Biochemist: A tyrosine sits beside a tryptophan on one helix of our target, a bacterial DUF6974 domain-containing protein, and a 68-residue minibinder is modelled against that surface.

The target sequence is: MDAPKFTSFTTCDFLNEVDLDMFHQVVEATAPYWVEEMKKRGLLRWSMNRVWNSEGEVYRLIMVYEYKDEAAYKDNRAYIDNAFKKNEAFQKLKPTAKFATSRCTVISEV

The starting binder is: MTIEEKIKKFDEMKAEIEEKIKTNPKNAKRHERLLFLFETFGPFAIESPSDERFLRFLEVSKELLNRN

Predicted starting complex, target first:
Amino acid sequence: MDAPKFTSFTTCDFLNEVDLDMFHQVVEATAPYWVEEMKKRGLLRWSMNRVWNSEGEVYRLIMVYEYKDEAAYKDNRAYIDNAFKKNEAFQKLKPTAKFATSRCTVISEV
Amino acid sequence: MTIEEKIKKFDEMKAEIEEKIKTNPKNAKRHERLLFLFETFGPFAIESPSDERFLRFLEVSKELLNRN
């Protein structure tokens, strides 16, 4: 398995556990299909992580996308943008969560 | 299943969520958020070659709709 050279982290903040669980279950139910398509385009691994925080109750998920390189990231971005281009419902409805994405090159690894 | 059959079942579930939004104002915002997720990810489920994954997507959506 190749080591990833480009990683993105998408943080999703929800108002409550119910909204988090709805997102988790719907995304997971559809993930095998779009993850397989992304892997054809150089995605190495996808994970959805429930944030655990002992300082307070947070309703947060972090999705981690590990790509072979920046070119694989760009190919996957094109795939995703095209897949959602015709989704008019997405543009009419407010998201149930606050999303923030950090895109990173891997600069150290052991 | 054919694509046409999947689209029909998708549309039926969508209509069920929309009806619940109208008839259950107490939970309408939660059901609106479910509708958003259903419509956002539903096309992937319809295009899946696996009938089992499509039917599971519908089942998960139904369970979420009926949650308290």

Structural biologist: All the structures and binding outcomes here are computed predictions, not measurements. Each candidate is compared with the template, meaning the best design so far.

Biochemist: How does E39D, in the binder's second helix, stack up against the starting template?

Structural biologist: Roughly level in predicted binding. Aspartate keeps the contact with target A89 and the hydrogen bond to target N87. That bond uses the binder's backbone, which may explain why side-chain length matters little. The template stays.

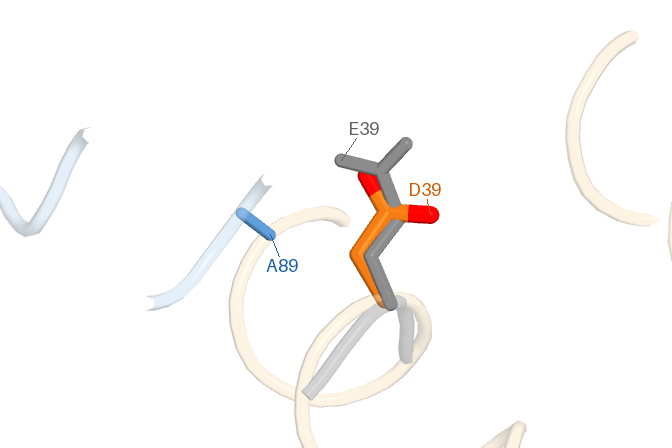
E39D near target A89, with the old side chain gray, the new one orange and target residues blue. Dashes in these pictures mark polar contacts in a single prediction; the text goes by what most predictions agree on, which may be fewer bonds.

Biochemist: Does L37V make the binder bind better?

Structural biologist: No, it is predicted to bind worse. Leucine on the second helix rests against target M22, F23 and V26, whereas the valine candidate cannot be placed reliably. Valine may be too short to reach that hydrophobic patch.

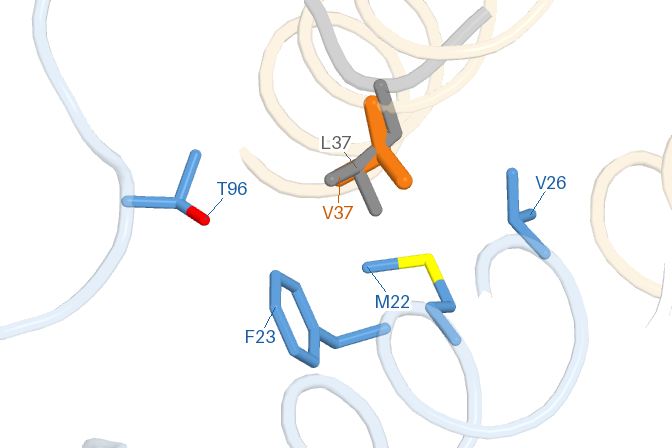
L37V with target M22, F23, V26 and T96.

Biochemist: What would you anticipate from F41A, one turn along?

Structural biologist: A decline in predicted binding. The phenylalanine covers target V26, V27 and T30. With alanine the binding arrangement is uncertain, but removing the ring presumably leaves that surface poorly covered.

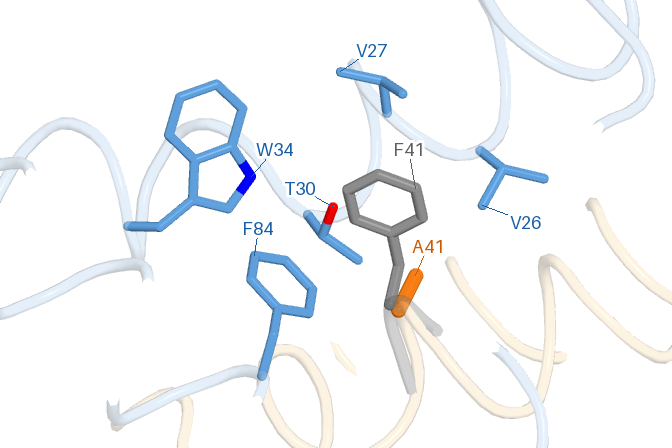
F41A laid onto the earlier design's pose, with target V26, V27, T30, W34 and F84.

Biochemist: Would F41V be worth keeping?

Structural biologist: No, modelled binding declines. Valine meets target M22 and V26 but loses V27 and T30. The whole binder shifts, and its R30 leaves target V18 and M22. A small hydrophobic group apparently cannot hold the ring's place.

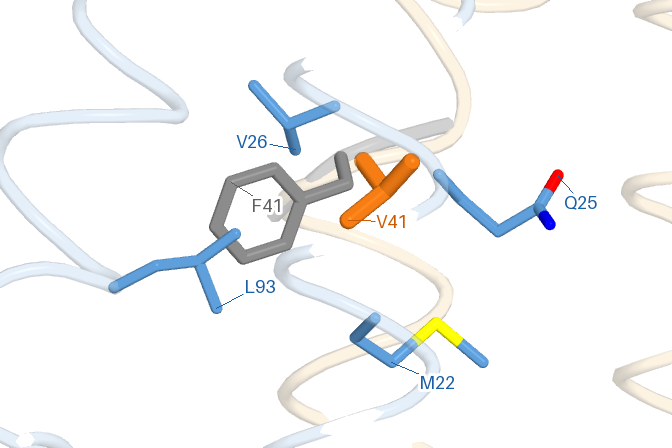
F41V with target M22, Q25, V26 and L93, the old binder laid onto the new pose.

Biochemist: How does L37F compare with the template?

Structural biologist: It is predicted to fall behind. Phenylalanine touches target M22, F23 and V26 just as leucine does, and binder F41 even gains target F23. The contacts don't explain the decline, though the ring may fit less comfortably.

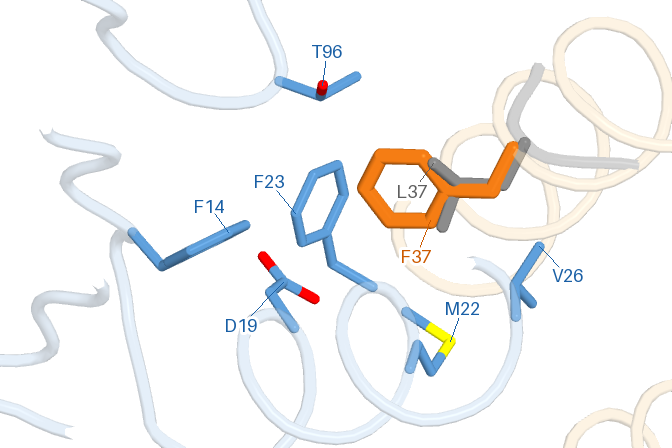
L37F among target residues including M22, F23 and V26.

Biochemist: Does R30F, earlier in that helix, improve binding?

Structural biologist: No, computed binding stays about the same. The ring lies against target V18 and M22, as arginine does, so it seems to add little. Elsewhere, binder E47 loses its hydrogen bond to target Y33.

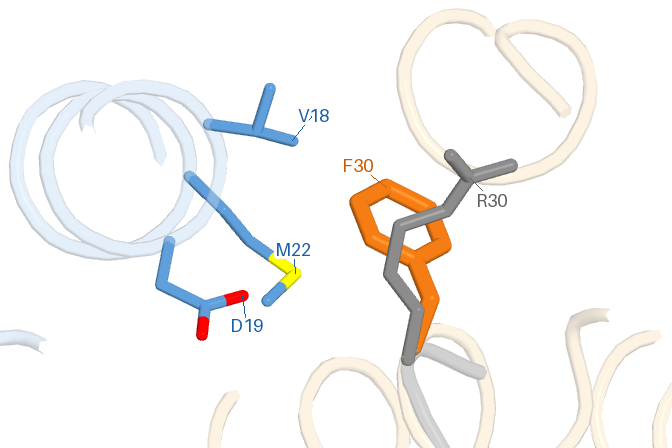
R30F with target V18, D19 and M22.

Biochemist: What would you expect from R30A?

Structural biologist: Essentially no change in the prediction. Alanine loses target V18 and only grazes M22. Binder T40 gains target F90, and the E47 hydrogen bond again disappears. With such different side chains ranking alike, position 30 probably contributes little, and arginine stays.

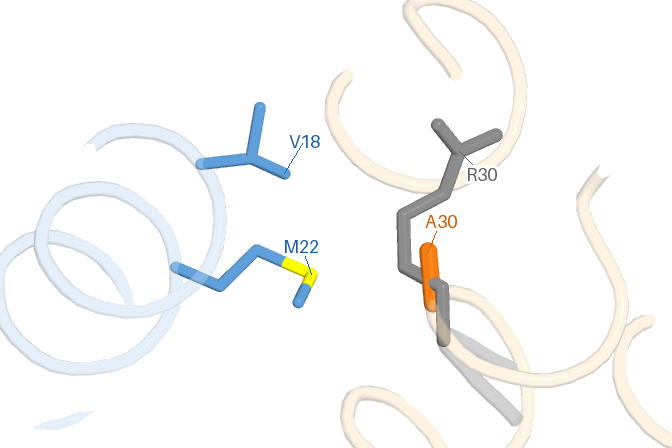
R30A with target V18 and M22.

Biochemist: Is P43I a substitution to keep?

Structural biologist: Yes, predicted binding improves. Proline has no consistent target contact, while isoleucine brushes target A83 and neighbouring binder F44 gains target Y79. Proline also lacks the backbone NH used in helical hydrogen bonds, so replacing it may steady the second helix. This candidate becomes the template.

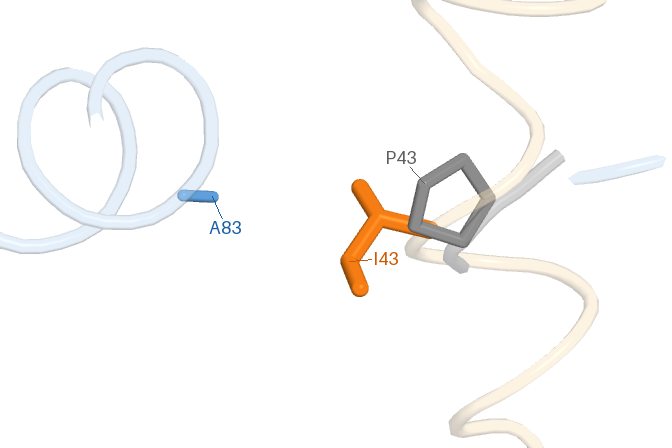
P43I beside target A83.

Biochemist: Where does F44M stand against that template?

Structural biologist: Far behind in modelled binding. Near the end of the second helix, the ring nestles among target T30, Y33, W34, Y79, A83 and F84. Methionine retains only Y33, W34 and F84, suggesting that a thin, flexible chain fills this aromatic pocket less fully.

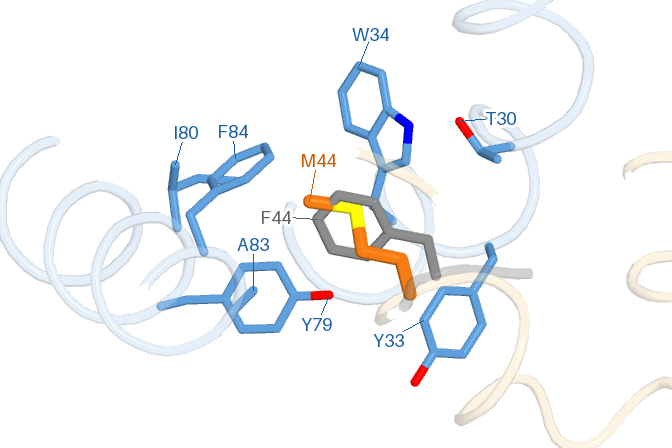
F44M among target residues including Y33, W34, Y79 and F84.

Biochemist: Does F41I help binding?

Structural biologist: No, it is predicted to bind far worse. Isoleucine keeps target V26, V27 and T30, but binder T40 loses target F84 and its backbone hydrogen bond to N87, while gaining F90. Since alanine and valine also fall short, the ring's size and flat shape probably matter.

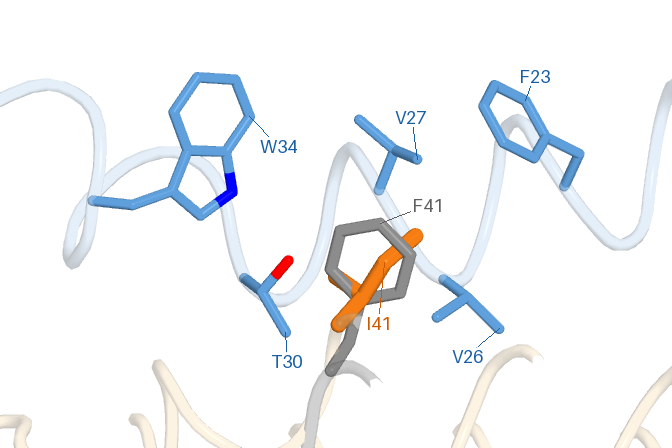
F41I with target F23, V26, V27, T30 and W34.

Biochemist: What do you anticipate for V60M, on the binder's third helix?

Structural biologist: A drop in computed binding. Methionine keeps valine's contact with target Q25 and adds V26, and binder L37 gains target T96. However, binder T40 loses its backbone bond to target N87, and binder F44 loses target Y79. The longer chain may disturb the fit elsewhere.

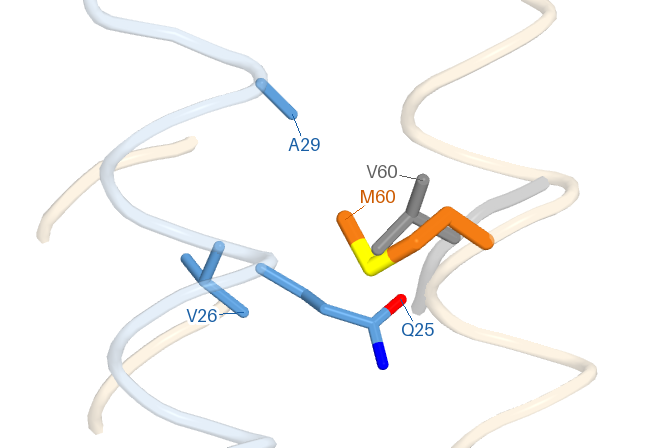
V60M with target Q25, V26 and A29.

Biochemist: Would R53I be worth adopting?

Structural biologist: Yes, predicted binding improves greatly. From the third helix, arginine touches target P32, while isoleucine lies against both P32 and Y33. Those rings offer a largely nonpolar surface, which plausibly suits a compact hydrophobic group better than a long, charged one. R53I joins P43I in the template.

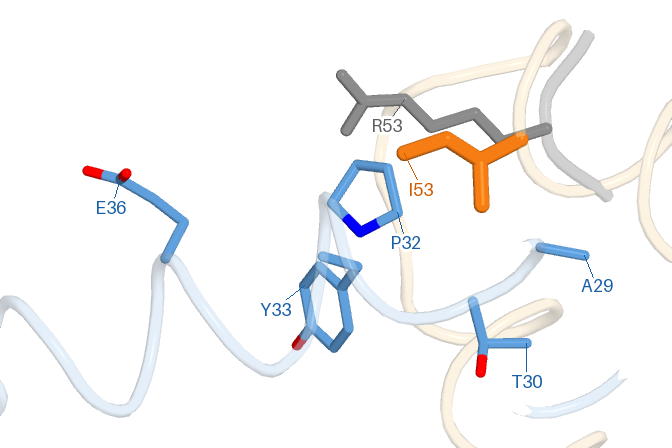
R53I with target A29, T30, P32, Y33 and E36.

Biochemist: Back on the second helix, how does F36L measure up?

Structural biologist: It comes out ahead in the prediction. Phenylalanine contacts target F90 and L93, whereas leucine contacts A89, K92 and L93. Binder T40 now settles against target F90 and L93 and hydrogen-bonds to the F90 backbone, although binder F44 loses target Y79. The smaller residue may let the surfaces close together. The template takes on F36L.

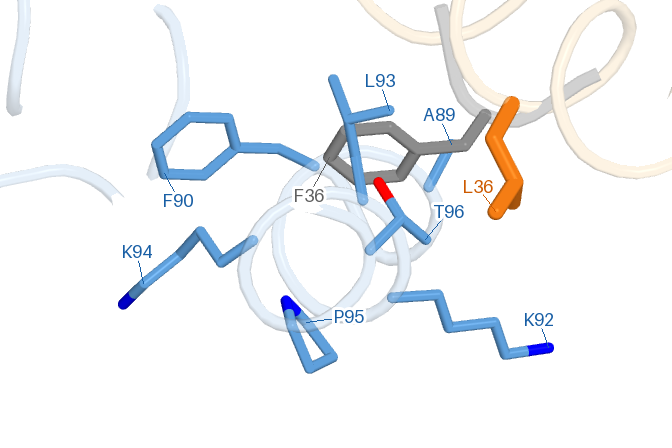
F36L among target residues including A89, F90, K92 and L93.

Biochemist: Does L37K strengthen binding?

Structural biologist: No, expected binding is far worse. Lysine keeps target M22 but gives up leucine's contacts with F23, V26 and L93, instead touching T96 and forming a salt bridge with D19. Binder R33 loses its own bridge to D19, so the candidate seems to sacrifice hydrophobic packing merely to exchange one ion pair for another.

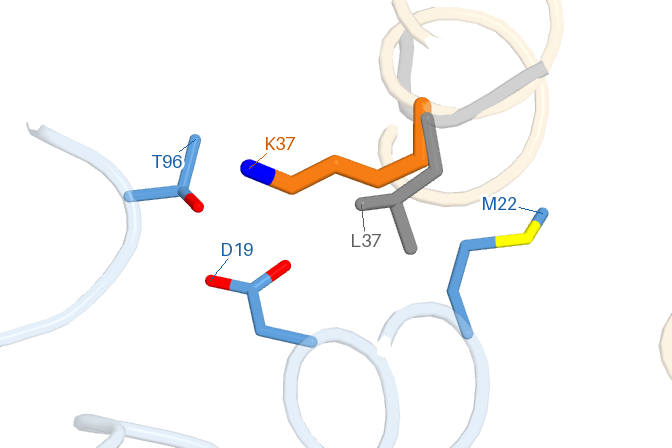
L37K with target D19, M22 and T96, the old binder laid onto the new pose.

Biochemist: What would you expect from F44M on the current template?

Structural biologist: Essentially no predicted change. Methionine keeps target Y33, W34 and F84 but loses A83, and binder I43 loses target A83 and F84. The same substitution is very costly without R53I and F36L, so they may provide compensating support, though their shares cannot be separated. F44 stays.

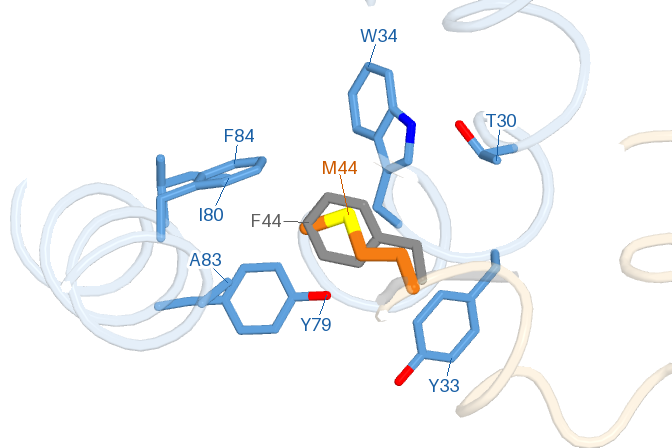
F44M among target residues including Y33, W34, A83 and F84.

Biochemist: Would the reversion I43P be worth keeping?

Structural biologist: Not especially, as modelled binding hardly moves. Isoleucine now rests on target A83 and F84, while proline only skims N87. Binder E39 regains a backbone hydrogen bond to N87, perhaps offsetting the loss. Isoleucine remains in the template, but its advantage appears to depend on the surrounding sequence.

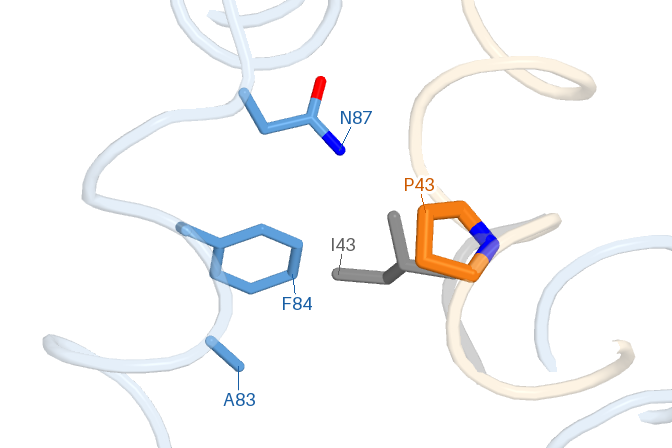
I43P with target A83, F84 and N87.

Biochemist: How does E39I fare against the template?

Structural biologist: About level in computed binding. Glutamate makes only glancing contact with target N87 and A89, and isoleucine sits more firmly on A89. As with aspartate, the side chain seems to matter little here, and the template is unchanged.

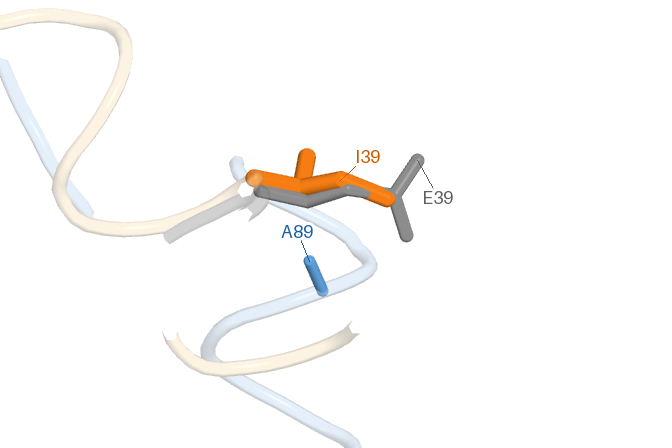
E39I beside target A89.

Biochemist: Does E47R, at the end of the second helix, give better binding?

Structural biologist: No, predicted binding stays about the same. Arginine still leans on target Y33 but lacks glutamate's hydrogen bond to it, while binder F44 picks up target Y79. Neither that bond nor the negative charge looks essential.

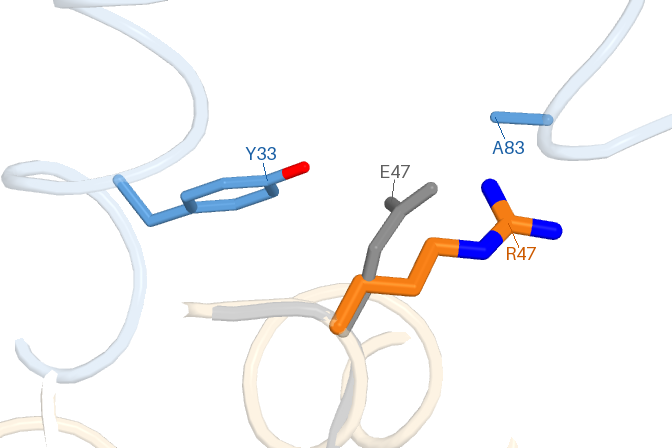
E47R with target Y33 and A83.

Biochemist: Which candidate is best overall?

Structural biologist: The one carrying F36L, P43I and R53I. It is predicted to bind far better than the start, and its interface is modelled with confidence.

Its sequence is: MTIEEKIKKFDEMKAEIEEKIKTNPKNAKRHERLLLLFETFGIFAIESPSDEIFLRFLEVSKELLNRN

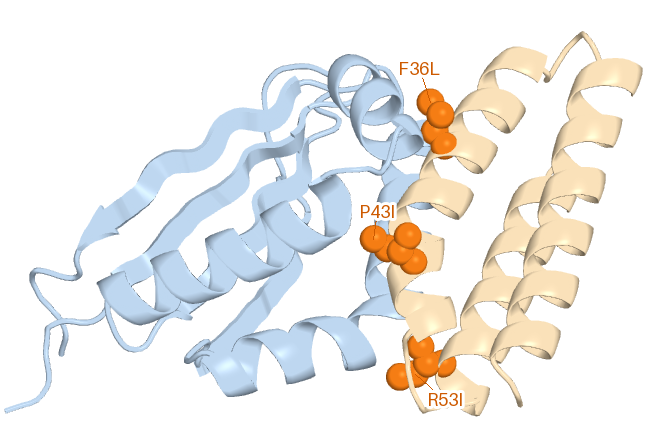
The final complex, with the target pale blue, the binder pale orange and the side chains from F36L, P43I and R53I as orange spheres.

Biochemist: So what does this target want from a binder?

Structural biologist: The predictions favor a hydrophobic face with carefully matched shapes. At its centre are binder L37, against target M22, F23, V26 and L93, and binder F41, over target V26 and V27. They also favor isoleucine at 53, against target P32 and Y33, and leucine at 36, where the neighbouring binder T40 can then reach the target's F90 backbone. Binder I43 and F44 cover the region around target A83 and F84, with F44 extending to Y33 and W34, although both matter less once L36 and I53 are present.

Binder positions 30, 39 and 47 tolerate the substitutions tried, without predicted gain. The predictions argue against a shorter, aromatic or positively charged residue at 37, a smaller aliphatic one at 41, and methionine at 60. An added contact or salt bridge is a poor guide by itself, so judge each substitution by what happens across the whole interface.